The target is the HEPN domain-containing protein from Methanobrevibacter, possibly one domain of a longer protein; its sequence is: MFTKLIYENKEDLIPDSCDDRCINSTIINRSYYSAYSYSSLWLNNKYNFKVKKSWDFINDNEQYKSEHRQVIDELKYKKQFTCSNKLMECKRIRNIADYEMFHDITDKDVENCFKNMEYIIKKLKLEL
The binder is a nanobody, a single antibody domain of 119 residues, numbered sequentially along the chain; the starting design is: QVQLVESGGGLVQAGGSLRLSCTASGRTSIFNYRAWFRQAPGKEREFLATVNAEDGSTYYMDSVKGRFTISRDKGKNTVYLQMDSLKPEDTAVYYCTASPFRTLRVAYWGQGTQVTVSS

Co-folded model of the target and the binder:
Amino acid sequence: MFTKLIYENKEDLIPDSCDDRCINSTIINRSYYSAYSYSSLWLNNKYNFKVKKSWDFINDNEQYKSEHRQVIDELKYKKQFTCSNKLMECKRIRNIADYEMFHDITDKDVENCFKNMEYIIKKLKLEL
Amino acid sequence: QVQLVESGGGLVQAGGSLRLSCTASGRTSIFNYRAWFRQAPGKEREFLATVNAEDGSTYYMDSVKGRFTISRDKGKNTVYLQMDSLKPEDTAVYYCTASPFRTLRVAYWGQGTQVTVSS
């Protein structure tokens, strides 16, 4: 499932009063989710990788990792270092946007997050 | 921040033509999907057409296909809506938008330009 197809299949109209902050946060979140979801699918399709759930960490007596952290780390294990680093950067920016709505996210942060998403998807497509 | 300025609206007789322009400024590098909407009095906003400013690919709603043409001038960061065979039903405020996404769920909007088609 690819970023542009996800957005094409959703028919909700944009709210009338989405200001610059709302626009920026939405772009960041959609860019991150798309890059994360594509990376997870790529890892599954190519290597049969599946994220472990909380129960599995307890059952296997292992240190817990979030699902997003597992995908970032697994990209690194598969020698996709640039994709891993870019996805981690997008995750950091998305966390700021989600938890600090009054914190100034720069236009450059938004652009970088979107372009990181484009890079990850394009790069991993070439590695199929 | 992206600013969009529409121009080219006005009064025209039925059967006539108008060309609307929309010039984008600011941080436009990821905002490649440009679109035209309109809103007639008492009606909801209606999507008309979209163009990708980078590659020029287009999509039209059936209601305007064949009468309206969307195009872009990449060098001027400007998109156009050529409206031919205008009807009184085309009377509306016309808005342009810019979005990084095709669905236009997230977009900057212009202030609009009035088009009035008289009988």
């Amino acid at each position: 499932m690819f970023t542009k197809l996800i957005y094409e299949n959703k028919e909700d109209l944009i709210p009338d009063s989405c200001d610059d902050r709302c626009i920026n946060s939405t772009i960041i979140n959609r860019s991150y989710y798309s890059a994360y979801s594509y990376s997870s699918l790529w890892l599954n399709n190519k290597y049969n990788f599946k994220v472990k759930k909380s129960w599995d960490f307890i059952n296997d007596n292992e240190q817990y990792k979030s699902e997003h952290r597992q995908v970032i780390d697994e990209l690194k294990y598969k020698k996709q270092f640039t994709c891993s680093n870019k996805l981690m950067e997008c995750k950091r920016i998305r966390n700021i946007a989600d938890y600090e709505m009054f914190h100034d996210i720069t236009d450059k942060d938004v652009e970088n997050c979107f372009k990181n998403m484009e890079y990850i998807i394009k790069k991993l497509k070439l590695e199929l | 921040q992206v600013q969009l300025v529409e121009s080219g609206g006005g009064l025209v007789q039925a059967g006539g033509s108008l060309r609307l322009s929309c010039t984008a400024s600011g941080r436009t590098s990821i905002f490649n999907y440009r679109a035209w909407f309109r809103q007639a009095p008492g009606k909801e906003r209606e999507f008309l057409a979209t163009v990708n400013a980078e590659d020029g690919s287009t999509y039209y709603m059936d209601s305007v296909k064949g009468r309206f043409t969307i195009s872009r001038d990449k060098g001027k960061n400007t998109v156009y809506l050529q409206m031919d065979s205008l009807k009184p039903e085309d009377t509306a405020v016309y808005y342009c938008t810019a979005s990084p996404f095709r669905t236009l769920r997230v977009a900057y909007w212009g202030q609009g330009t009035q088009v009035t088609v008289s009988s």

The structures described here, and every gain, loss or tie between designs, are computed estimates, not measurements.

In the starting model, the nanobody lies against helices of the target. The centre of the site is greasy: target Ile23, Ile27 and Phe114 meet binder Phe31, Pro100, Phe101, Val106 and Tyr108. Charged target residues surround it. Asp20 and Asp107 lie near binder Gln1, Glu111 and Lys115 lie near the first binding loop (CDR1), and Arg30 and Asp12 lie near the third (CDR3). Each candidate below alters the best design so far, beginning with the starting design.

The first candidate carries two substitutions, I30T in CDR1 and R105G in CDR3. It scores far below the starting design, which stays in place. Ile30 rests against target Glu111, Phe114 and Lys115, while Arg105 forms a salt bridge with Asp12 but also sits close to the like-charged Arg30. The variant has no reliable predicted pose, so its new contacts cannot be read. Both changes remove side-chain bulk, which may contribute, but the pair cannot be separated here.

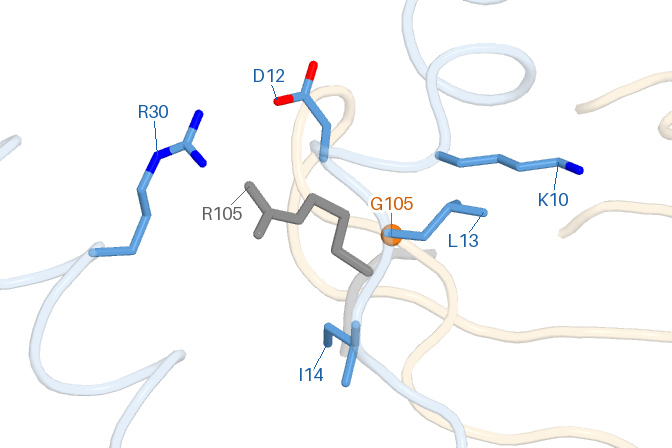
R105G near target Asp12, Ile14 and Arg30, with the old side chain gray, the new one orange and target residues blue. The close-ups each come from a single predicted structure, whose polar contacts are dashed; the text goes by what most predictions agree on, which may be fewer bonds.

The next candidate carries F31I, also in CDR1. It is strongly disfavored by the calculation, and the starting design is kept. Phe31 lies against target Ile27; with isoleucine there, the model no longer settles on a dependable pose. Isoleucine is still greasy, so hydrophobicity alone does not satisfy this position. The loss of a broad aromatic ring is a likely reason.

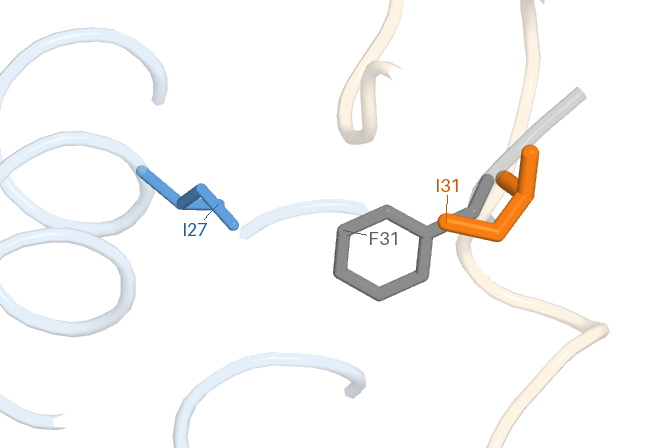
F31I beside target Ile27, with the variant laid onto the earlier design's pose.

S29T makes a small change in CDR1, adding a methyl group and keeping the hydroxyl. It ranks about level with the starting design and is not carried forward. Ser29 hydrogen-bonds to target Glu111; Thr29 touches the same residue without that hydrogen bond. Arg105 also loses its salt bridge with Asp12. The added methyl contact may offset some of what is lost, though the contacts do not settle the balance.

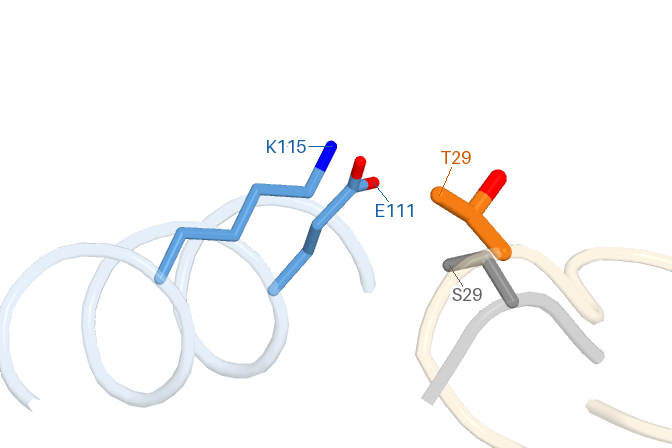
S29T near target Glu111 and Lys115.

S29E puts a negative charge at the same CDR1 position. This candidate underperforms the starting design by a wide margin in silico, and the starting design remains the reference. The serine's hydrogen bond to Glu111 gives way to a model with no trustworthy placement. Repulsion between the new glutamate and target Glu111 is the probable cause, since both normally carry negative charge.

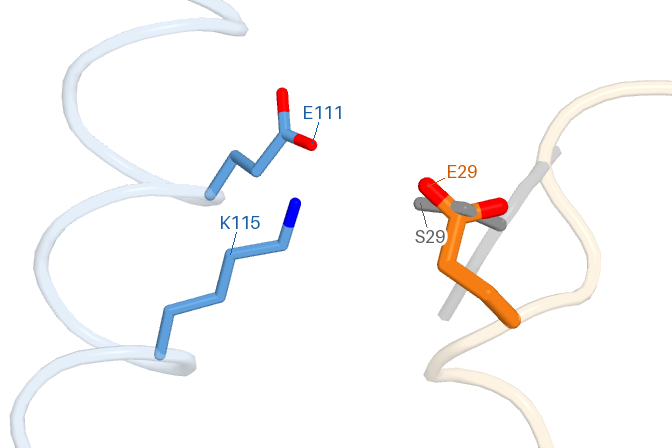
S29E near target Glu111 and Lys115.

R102F replaces a charged CDR3 side chain with an aromatic one. The calculation is indifferent: the candidate ranks level with the starting design and is set aside. Arg102 has no steady contact with the target, whereas Phe102 lies against target Tyr7. Elsewhere, Arg27 gives up its salt bridge with Glu111 and gains a hydrogen bond to Asn24. The new aromatic contact may be offset by that lost salt bridge.

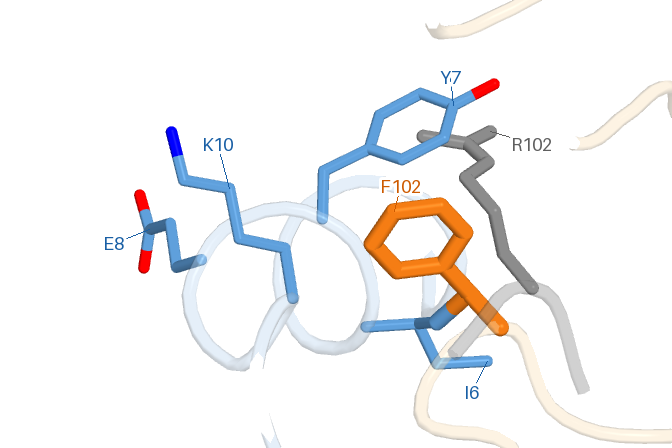
R102F near target Ile6, Tyr7, Glu8 and Lys10.

F101D swaps a large aromatic in CDR3 for a small, charged residue. It ranks far worse than the starting design and is dropped. Phe101 touches target Ile27, Arg30 and Phe114, in the middle of the greasy patch. With aspartate, no confident arrangement is predicted. An acid could in principle attract Arg30, but that appears not to repay the loss of greasy contact with Ile27 and Phe114.

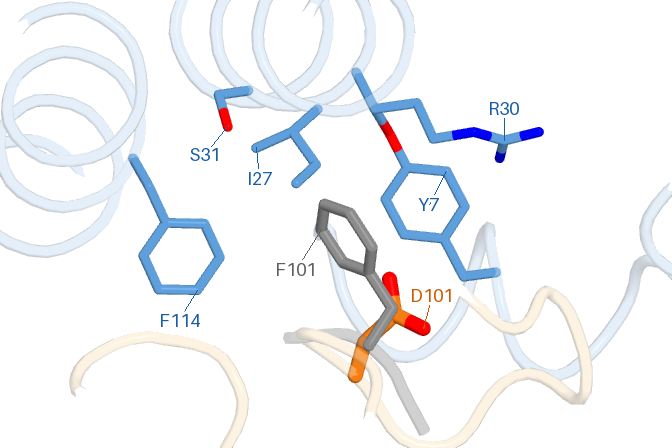
F101D near target Ile27, Arg30 and Phe114, with the variant laid onto the earlier design's pose.

The next candidate pairs R27H in CDR1 with L104M in CDR3. It scores far below the starting design, which again stays. Arg27 touches target Asp107 and forms a salt bridge with Glu111, although Lys108 is a like-charged neighbour; Leu104 only grazes Ile14. The model finds no pose worth trusting for the pair. Weakening the positive charge at 27 could matter, but the two substitutions are not tested apart.

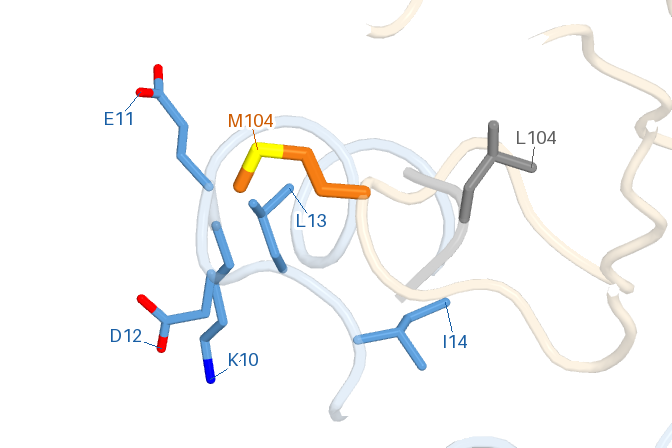
L104M near target Asp12, Leu13 and Ile14, with the variant laid onto the earlier design's pose.

Another pair follows: R27S in CDR1 and V106A in CDR3. This candidate outperforms the starting design in silico and becomes the best design so far. Ser27 hydrogen-bonds to target Asp107, replacing arginine's salt bridge with Glu111 and its awkward closeness to Lys108. Val106 had touched Ile23, Thr26 and Ile27; Ala106 makes only slight contact with Asp12 and Ile14. Arg105 loses its salt bridge with Asp12 but also moves clear of Arg30. Relief from like-charge crowding may help, though credit cannot be divided between the two changes.

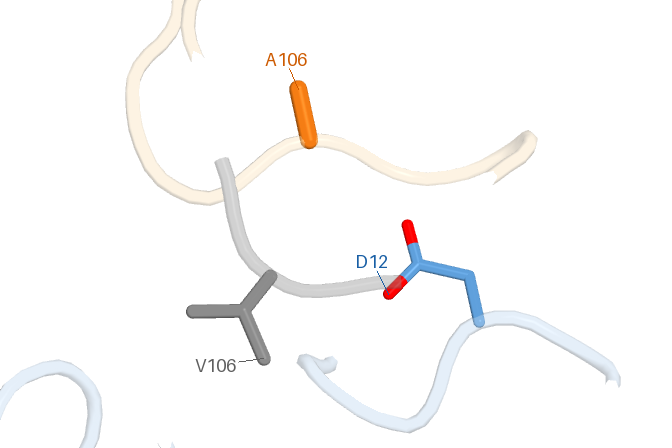
V106A near target Asp12, with the old binder laid onto the new pose.

I30R and T103N are now tried together on that improved design. The combination is heavily disfavored by the calculation, so the best design so far is unchanged. Ile30 lies against Glu111, Phe114 and Lys115, and Thr103 in CDR3 hydrogen-bonds to Asp12. Neither new side chain has a dependable modelled position. Placing a charged arginine where a greasy side chain met Phe114 is a plausible fault, but the contribution of T103N is unknown.

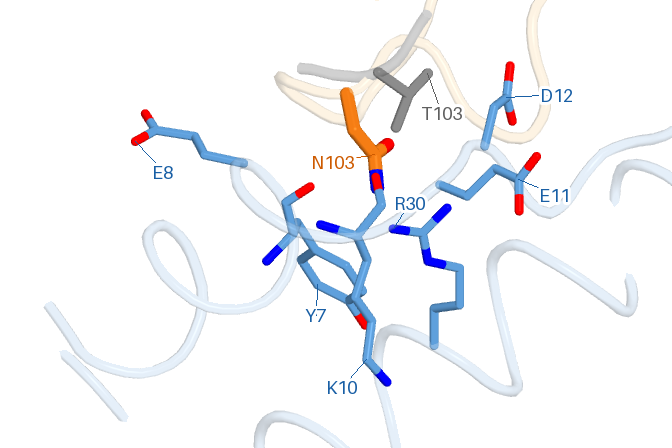
T103N near target Asp12 and Arg30, with the variant laid onto the earlier design's pose.

R105E reverses the charge at a CDR3 position. It ranks better than its parent and becomes the best design so far. Arg105 makes only passing contact with target Asp12, while Glu105 forms a salt bridge with Arg30 and touches Thr26. The whole pose shifts: Ile30 gains contact with Ile27, Phe37 and Leu104 both reach Tyr7, and Arg45 loses a salt bridge with Asp16. Opposite charges at 105 and Arg30 offer a sensible explanation, although the shift may also contribute.

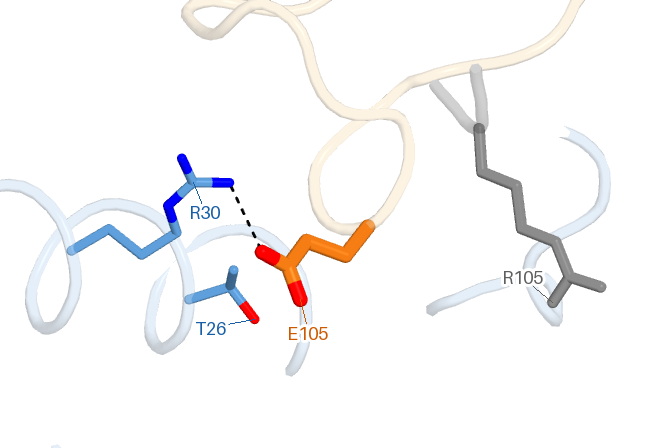
R105E near target Thr26 and Arg30, with the old binder laid onto the new pose.

S29D in CDR1 and Y108V in CDR3 arrive together. The candidate falls far below the best design so far, which is retained. Ser29 hydrogen-bonds to Glu111; Tyr108 hydrogen-bonds to Asp20 and lies against Ile23. No reliable pose is predicted once both are replaced. The aspartate would bring negative charge towards Glu111, and the valine lacks tyrosine's ring and hydroxyl, so either change could be responsible.

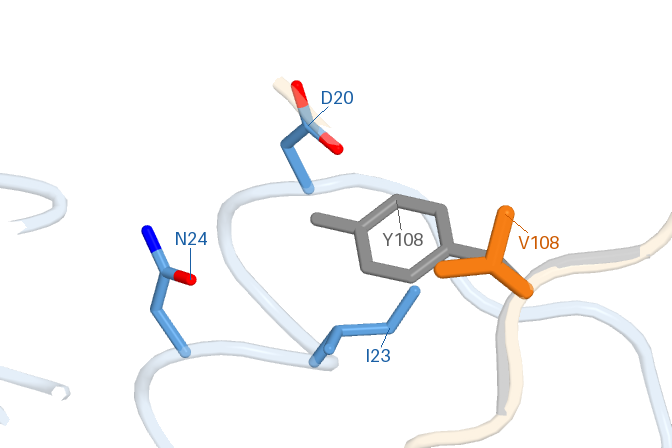
Y108V near target Asp20 and Ile23, from the candidate that also carries S29D, with the variant laid onto the earlier design's pose.

Y108V is then tested alone. It still ranks far worse than the best design so far, and is not kept. The same two contacts are at stake, the hydrogen bond to Asp20 and the greasy contact with Ile23, and again the model is left without a confident pose. Valine cannot supply the polar contact and offers less surface, which suggests that this tyrosine matters in its own right.

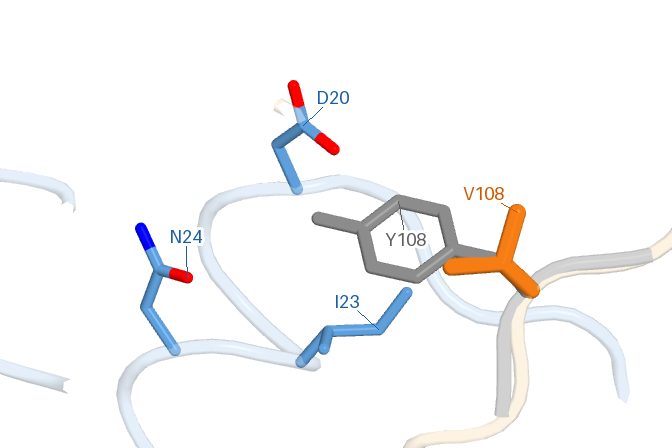
Y108V on its own near target Asp20 and Ile23, with the variant laid onto the earlier design's pose.

Y33F, in CDR1, removes a single hydroxyl. The result is a tie with the best design so far, which is left as it was. Neither Tyr33 nor Phe33 has a steady contact with the target. A change so small, at a position that does not engage the target, would be expected to matter little.

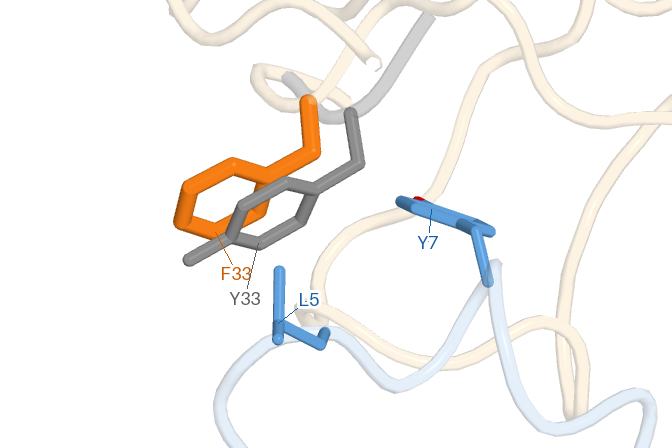
Y33F, with target Leu5 and Tyr7 shown nearby.

A106G trims the CDR3 alanine to a bare hydrogen. It scores far below the best design so far and is rejected. In the shifted pose, Ala106 touches target Thr26 and Ile27; with glycine, the predicted pose is no longer dependable. Glycine loses the methyl group and also makes the backbone more flexible, so either effect could loosen this part of the loop.

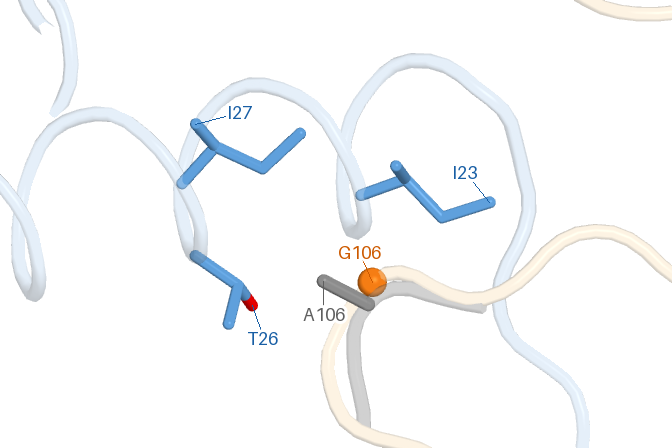
A106G near target Ile23, Thr26 and Ile27, with the variant laid onto the earlier design's pose.

I30T returns to CDR1, this time as a single substitution. It is disfavored by a large margin, and the best design so far stands. Ile30 now touches Ile27 as well as Glu111, Phe114 and Lys115. Replacing it with threonine leaves no trustworthy pose. Threonine is close in size but more polar, so the likely problem is a poorer match to Ile27 and Phe114.

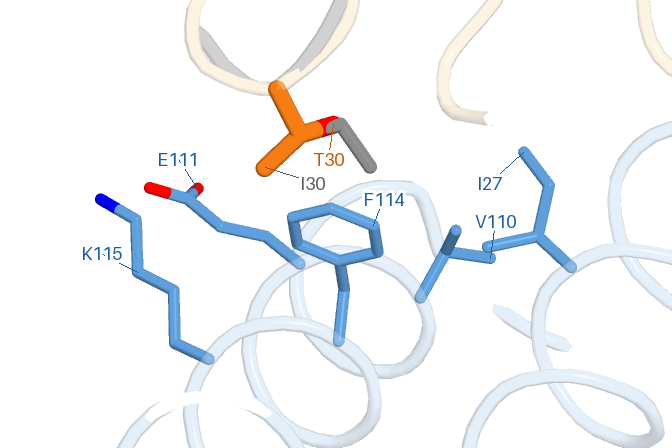
I30T near target Ile27, Glu111, Phe114 and Lys115, with the variant laid onto the earlier design's pose.

T103D introduces an acid in CDR3. It scores above its parent and becomes the best design so far. Thr103 touches target Ile6 and hydrogen-bonds to Arg30; Asp103 instead forms a salt bridge with Arg30. Tyr59 gains contact with Tyr7, and the backbone of Arg102 gains a hydrogen bond to that same target residue, while Phe37 loses its contact there. Exchanging a neutral partner for a negative one opposite Arg30 is the simplest explanation.

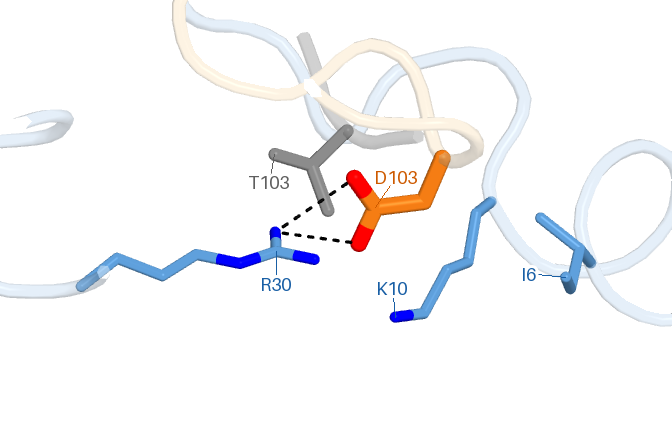
T103D near target Ile6, Lys10 and Arg30.

P100L replaces a rigid CDR3 residue with a flexible, greasy one. It underperforms the best design so far by a wide margin and is discarded. Pro100 lies against Ile27 and Phe114, but the leucine variant has no dependable predicted pose. Since leucine is also hydrophobic, lost greasiness is an unlikely cause; proline's stiffening of the loop may be what is missed.

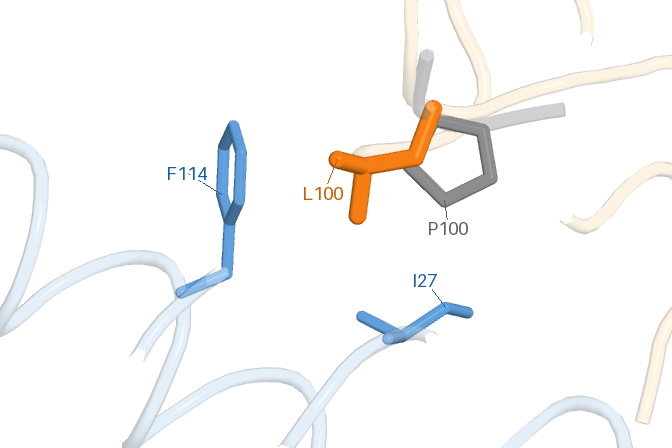
P100L near target Ile27 and Phe114.

F101D is tried again, now with acids already present at 103 and 105. It ranks far worse once more, leaving the best design so far in place. Phe101 still touches Ile27, Arg30 and Phe114, and aspartate again yields no confident pose. The repeat suggests that the need for a greasy side chain here persists despite the changes around it.

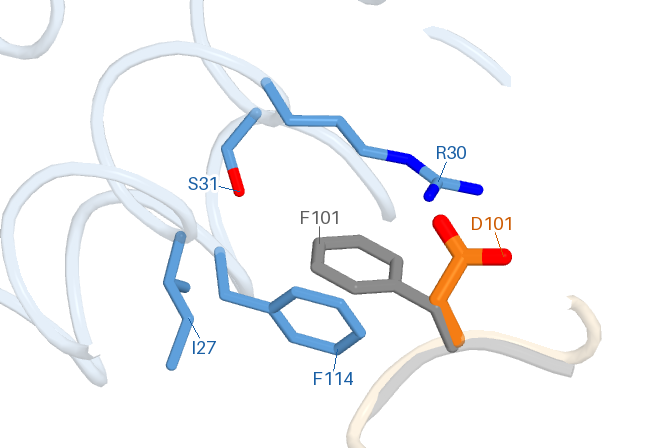
F101D near target Ile27, Arg30 and Phe114 in the later design, with the variant laid onto the earlier design's pose.

The overall best is therefore the design with R27S, V106A, R105E and T103D, predicted to be far better than the starting design; its sequence is: QVQLVESGGGLVQAGGSLRLSCTASGSTSIFNYRAWFRQAPGKEREFLATVNAEDGSTYYMDSVKGRFTISRDKGKNTVYLQMDSLKPEDTAVYYCTASPFRDLEAAYWGQGTQVTVSS

Its modelled interface is confident and reaches beyond the original patch. Tyr59 in CDR2 touches target Thr3, Lys4 and Tyr7 and hydrogen-bonds to the backbone of Lys4, while Asp62 forms a salt bridge with Lys4. One blemish remains: binder Glu44 sits close to the like-charged Glu11.

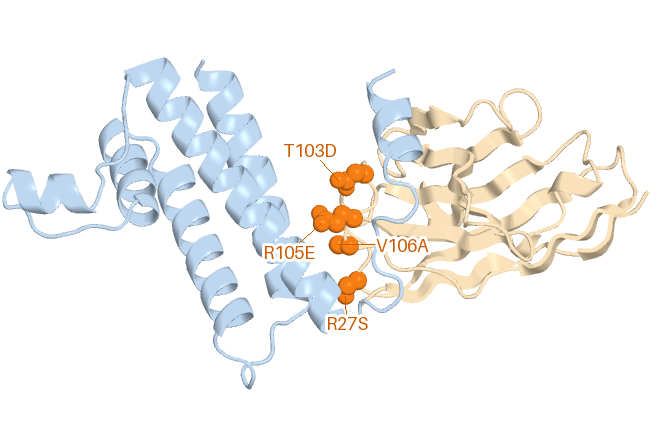
The whole final complex, with the target pale blue, the binder pale orange and the side chains that differ from the start as orange spheres.

For this target, the predictions favor a greasy core ringed by matched charges. Binder positions 30, 31, 100 and 101 carry that core against Ile27 and, for all but 31, Phe114. Position 30 favors isoleucine over threonine, 31 favors phenylalanine over isoleucine, 100 favors proline over leucine, and 101 favors phenylalanine over aspartate. Tyrosine at 108 is worth keeping for its combination of ring and polar group, facing Ile23 and Asp20.

Around Arg30, acids are favored at 103 and 105. At 29, a small hydroxyl side chain suits the neighbourhood of Glu111: serine and threonine rank alike, glutamate fares far worse, and aspartate does too, though only alongside Y108V. Alanine at 106 is preferred to glycine, but its advantage over valine was seen only together with R27S, so both of those gains stay shared. Positions 33 and 102 tolerate the aromatic substitutions tried.

The things to avoid are acids facing Glu111, polar or charged replacements within the greasy core, and extra flexibility in CDR3 where it meets Ile27.